Swapping side chains in an antibody Fv against a response regulator receiver protein

The target is a response regulator receiver protein from Catenovulum agarivorans, possibly just one domain of it. All structures and binding effects here are predictions from modelled interfaces, not measurements.

Target: MNILLVDDNASVRGVLAQALETHGYQVTTADNGLAGLNAAKNGCYDFIVTDYKMPIIDGVKLIENITTDLKFPKSKVLLLTTEVSDKAKFIFEKLKINWLAKPVEAAQLLKQLPQVPTPQIA

Starting design: VH: QVQLVESGGGVVQPGRSLRLSCAASGFTLEYDDMHWVRQAPGKGLEWVAIIYPFGFPKYYADSVKGRFTISRDNSKNTLHLQMNSLRAEDTAIYYCARNLFDPPFEDDDEDDTVWGQGTTVTVSS VL: QSVLTQPPSVSEAPRQRVTISCSGSSSILGSNNVNWYQQFPGKAPKLLIYYDELRQSGVSDRFSGSKSGTSASLAISGLQSEDEAYYYCAAGDRSRHRVVFGGGTKLTVL

This is the structural model for those sequences.
Amino acid sequence: MNILLVDDNASVRGVLAQALETHGYQVTTADNGLAGLNAAKNGCYDFIVTDYKMPIIDGVKLIENITTDLKFPKSKVLLLTTEVSDKAKFIFEKLKINWLAKPVEAAQLLKQLPQVPTPQIA
Amino acid sequence: QVQLVESGGGVVQPGRSLRLSCAASGFTLEYDDMHWVRQAPGKGLEWVAIIYPFGFPKYYADSVKGRFTISRDNSKNTLHLQMNSLRAEDTAIYYCARNLFDPPFEDDDEDDTVWGQGTTVTVSS
Amino acid sequence: QSVLTQPPSVSEAPRQRVTISCSGSSSILGSNNVNWYQQFPGKAPKLLIYYDELRQSGVSDRFSGSKSGTSASLAISGLQSEDEAYYYCAAGDRSRHRVVFGGGTKLTVL
């Protein structure tokens, strides 16, 4: 299970990546939206988690480009956002973007991801 | 502060070519969906072409497919439309525009949908 | 004609309310958000409404948008002579990589 994690905050990115890796996910990180877009173009991922407010390309623009250009399904993308105004929520709904409010606990994030298959034991 | 300025229009005979340019200021053109839209005299708006950010996927209206090519010069922050095999029905004002899909919703006017003032192309014999 | 259908013209007296309709198929209008543009003669179009019903910064609250099923509407209340213009609905169809415009509606303020 390969996850792309895009967040420009090194502390948040590190904590979330470690939590995901501890639970059996393979994590690739990017520290800005352009790096995230390039990673998505050059790799194969099962799920993408992105921060909203980032320099160069914000998380919404990132999602719209990867889901249009790369045909990546929006059901496999999650936006992490401190922006939770009624206007923002309305727009996320219109764009069909799944989101979680920051600050995000690792347990909340894990509930949104596809479960890592349990190894088959003979 | 955000501005688009088209140029390159003119009067040409059918079968000839023209190249339109659109100079962008106040934003980086490479990061946005960029479009050409045209309007024939006395008629409505007709979408012509799009170029997506970075990956350079390009798409065209059926009426221009195979004859027109949209392109971007990131070093000069300019958008182009190469128009070959021009026909009388291509006569129109040509606008460049950004973010015609779902526009960004930040409160900064610099991220809004923006249109140029247009450049006129006349194709007549 | 246009994939999105608008009446060619509407007219109404000053200070009254007018509604401009925009209809299309469920695959175009139902599946995509609608923008509305205002265009004065000799000028470029200007965005009024986006995401079906949000007003662009600087647009008067006399303008409102709505969408239900395969029909979208632009309403203008308190009509003023400076509202005389052409109005276009548009749907940005990202899945088909195109923008579809309505045919435009000429608003006359009587």

Binder residues are tagged HC (heavy chain) or LC (light chain), and untagged residues are the target's. Numbering is sequential along each chain.

At the start, HC F54 rests on L34, L37 and I57, with HC Y31 against I56. HC F105 in CDR-H3 and LC Y51, E53 and L54 in CDR-L2 cover a second hydrophobic patch around F90, I91 and L95. Salt bridges join HC D32 to K61, HC E106 to K53, LC D52 to K94 and LC R94 to E64.

1. Note on HC P57→S: predicted binding goes up. The CDR-H2 proline only grazes D69, while serine hydrogen-bonds to it. Giving that carboxylate a donor plausibly helps, though LC R94 and LC H97 also pick up contacts with T68. The swap is kept.

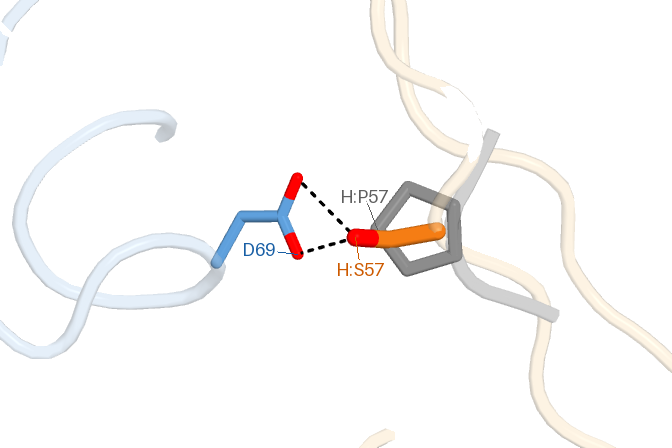
HC P57→S beside D69, with the old side chain gray, the new one orange and target residues blue. In every panel, a dashed line is a polar contact in that particular model; the discussion ignores those that don't recur across predictions.

2. Versus the best design so far, the HC F105→V variant is predicted to be about as good a binder. Valine keeps the ring's packing on Y52, A88 and I91, but the backbone hydrogen bond to K87 goes, as does the LC H97 contact with T68. A smaller hydrophobe seems adequate here. Phenylalanine stays.

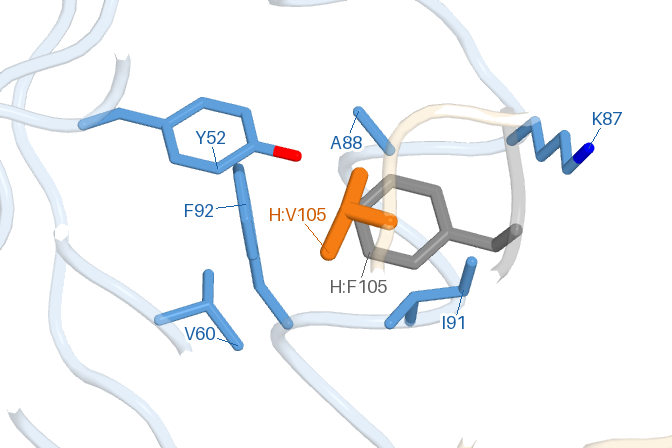
HC F105→V among Y52, V60, K87, A88, I91 and F92.

3. So here's the deal with HC P53→I: it is expected to bind better. Proline in this CDR-H2 spot touches just N65, and isoleucine also reaches L37, although LC R94 loses its hydrogen bond to T68. A branched aliphatic side chain may suit this partly hydrophobic surface, or removing proline may let the loop settle. This carries forward.

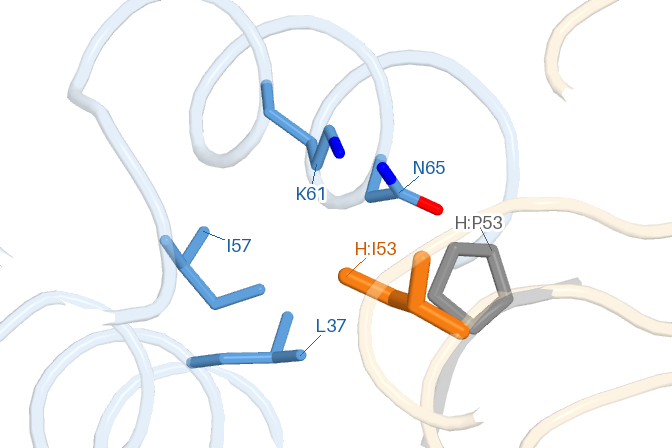
HC P53→I with L37, I57, K61 and N65.

4. The HC F54→L variant binds better, going by the prediction. Leucine holds on to L34 and L37 and gives up the ring's contact with I57. Lost packing doesn't explain a gain, but perhaps leucine fits more comfortably against the helix. It joins the best design so far.

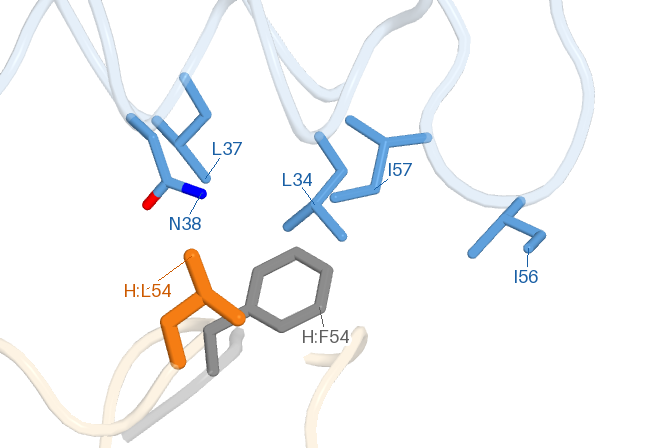
HC F54→L near L34, L37, N38, I56 and I57.

5. Note on LC Y51→D: predicted binding drops sharply. Tyrosine lies against I91 and L95, and with aspartate the model can't place the binder reliably, so there are no new contacts to read. A short, charged group is presumably a poor cover for those greasy side chains. Tyrosine stays.

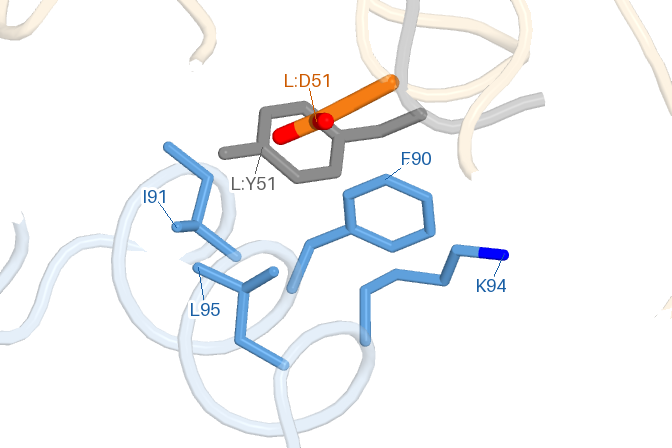
LC Y51→D by F90, I91, K94 and L95.

6. Against the best design so far, the LC R94→K variant is predicted to be the stronger binder. Both CDR-L3 side chains form a salt bridge with E64 and touch T68. Lysine also sits near the like-charged K74, and LC H97 comes off T68, so the contacts don't account for the improvement. Lysine is kept.

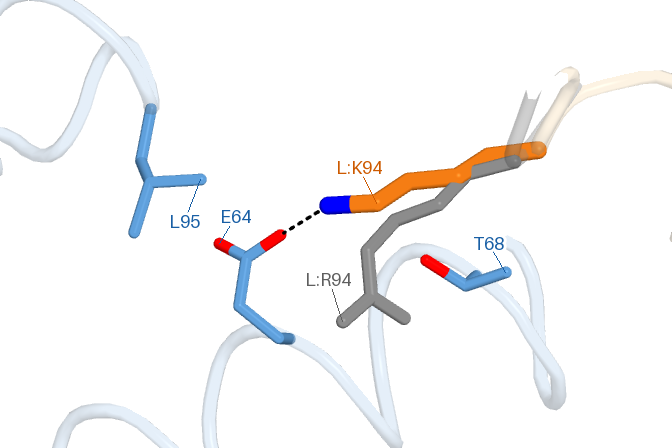
LC R94→K with E64, T68 and L95.

7. With HC F105→I, the modelled binding is about the same. Phenylalanine at this stage touches Y52, V60, K87 and I91 and makes its backbone bond to K87, whereas isoleucine keeps only I91. HC E106 also lets go of Y52 and K53. Possibly in compensation, LC Y50 hydrogen-bonds to K87 and LC Y51 meets K94. The swap isn't adopted.

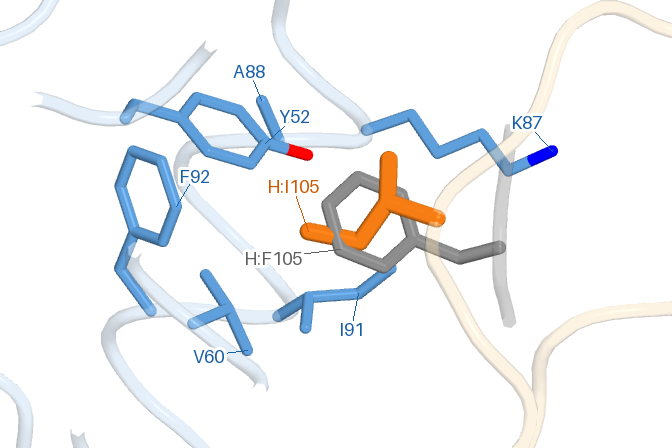
HC F105→I among Y52, V60, K87, A88, I91 and F92.

8. The HC I53→Y variant binds far worse in the prediction. Isoleucine now nestles among L37, I57, K61 and N65. Tyrosine keeps all but K61, and LC H97 loses a hydrogen bond it has been making to K71. Those losses look modest for such a drop, so I suspect the ring is too bulky. Isoleucine remains.

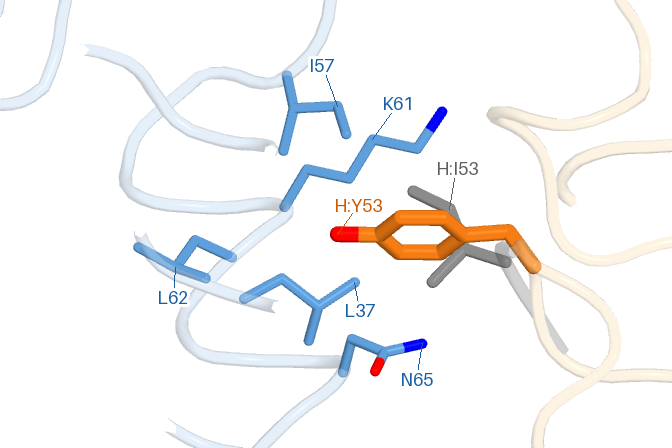
HC I53→Y with L37, I57, K61, L62 and N65.

9. Note on HC I53→V: predicted binding stays roughly put. Valine touches only N65, and the LC H97 bond to K71 disappears again. Since the extra reach toward L37, I57 and K61 appears dispensable, a compact, branched shape may matter more than any particular contact. Isoleucine is retained.

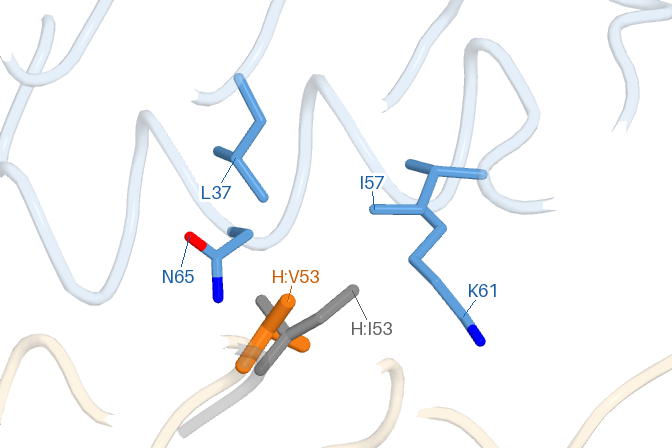
HC I53→V with L37, I57, K61 and N65.

10. Compared with the best design so far, HC F56→R should give a similar binder, by the model's estimate. The CDR-H2 phenylalanine leans on K41, and arginine does too, despite bringing positive charges together. Solvent may soften the repulsion. Phenylalanine stays.

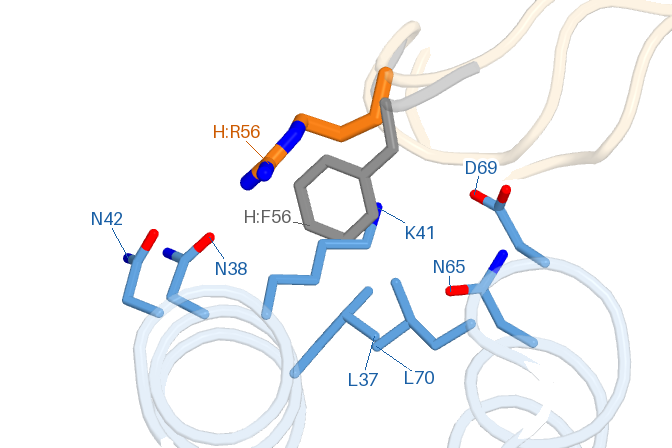
HC F56→R near L37, N38, K41, N42, N65, D69 and L70.

11. Here's the deal with LC K94→Y: it is predicted to bind much worse. Tyrosine still touches T68 and adds a backbone hydrogen bond to K71, but the E64 salt bridge is gone. LC H97 trades its K71 bond for contact with D69, HC D102 meets L95, and LC S31 makes a backbone bond to K96. Apparently none of that replaces a positive partner for E64, which both arginine and lysine supply. Lysine stays.

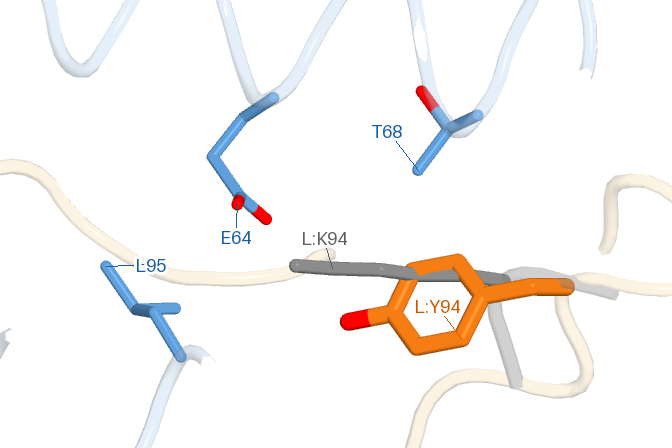
LC K94→Y with E64, T68 and L95.

12. The HC Y59→H variant binds about equally, as modelled. The CDR-H2 tyrosine just brushes D69, and histidine finds no lasting contact. The LC H97 bond to K71 goes once more, suggesting that neither it nor this position contributes much. The swap is left out.

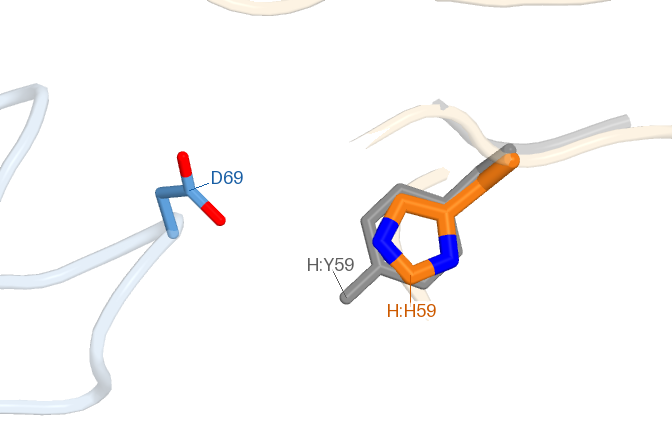
HC Y59→H near D69.

13. Note on HC D107→Y: predicted binding hardly moves. The CDR-H3 aspartate forms a salt bridge with K87, while tyrosine has no consistent partner. HC E106 loses Y52 and K53 as well, while HC D102 gains packing on L95 and LC Y51 on K94. These CDR-H3 polar links look replaceable. Aspartate is retained.

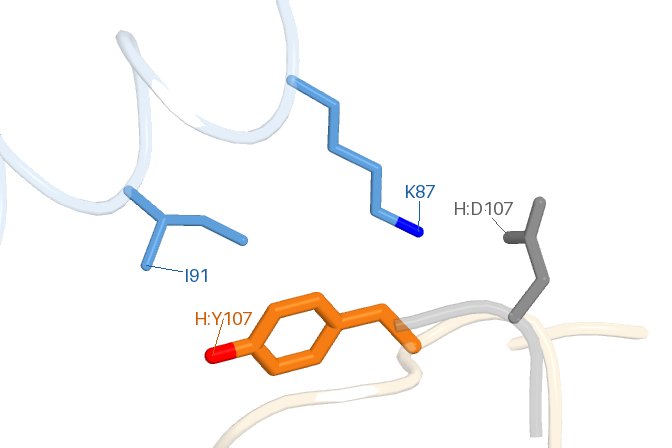
HC D107→Y near K87 and I91, with the old binder laid onto the new pose.

14. Next to the best design so far, the LC Y51→R variant is predicted to be a far weaker binder. Arginine abandons I91 and L95 for a salt bridge with E64. The interface shifts: HC F101 meets T68, HC F105 meets L95 but loses its K87 backbone bond, LC E53 pairs with K94, and HC E106 releases Y52 and K53. With either charge faring badly here, tyrosine's hydrophobic cover is likely what counts. Tyrosine stays.

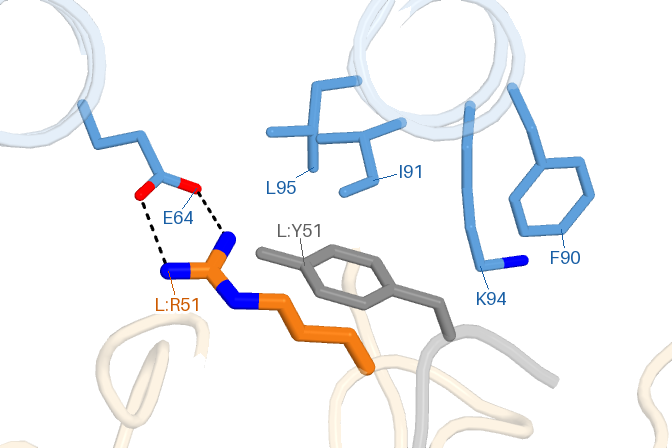
LC Y51→R with E64, F90, I91, K94 and L95.

The overall best is design 6, carrying HC P53→I, HC F54→L, HC P57→S and LC R94→K. It is predicted to bind far better than the start, with a confidently modelled interface.

Final design: VH: QVQLVESGGGVVQPGRSLRLSCAASGFTLEYDDMHWVRQAPGKGLEWVAIIYILGFSKYYADSVKGRFTISRDNSKNTLHLQMNSLRAEDTAIYYCARNLFDPPFEDDDEDDTVWGQGTTVTVSS VL: QSVLTQPPSVSEAPRQRVTISCSGSSSILGSNNVNWYQQFPGKAPKLLIYYDELRQSGVSDRFSGSKSGTSASLAISGLQSEDEAYYYCAAGDKSRHRVVFGGGTKLTVL

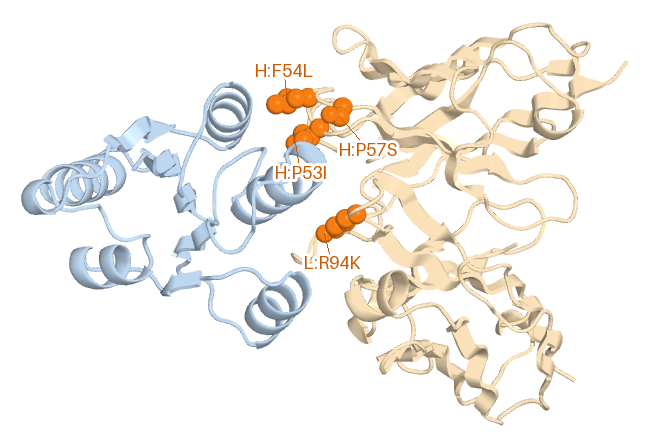
The whole final complex, target pale blue and binder pale orange, with side chains that differ from the start as orange spheres.

So what does this target want? The predictions favor aliphatic side chains against the surface around L34, L37 and I57: isoleucine or valine at HC 53 and leucine at HC 54. They also favor serine at HC 57 as a donor for D69, tyrosine at LC 51 over I91 and L95, and a positive charge at LC 94 facing E64, with lysine ahead of arginine.

HC 105 accepts each hydrophobe tried, and HC 56, 59 and 107 tolerate their swaps without gaining. HC Y31 on I56 and the salt bridges from HC D32 to K61 and LC D52 to K94 appear in both the starting and final designs, but their importance is untested. The things to avoid, according to the predictions, are a bulky ring at HC 53, either charge at LC 51, and trading away the E64 salt bridge at LC 94.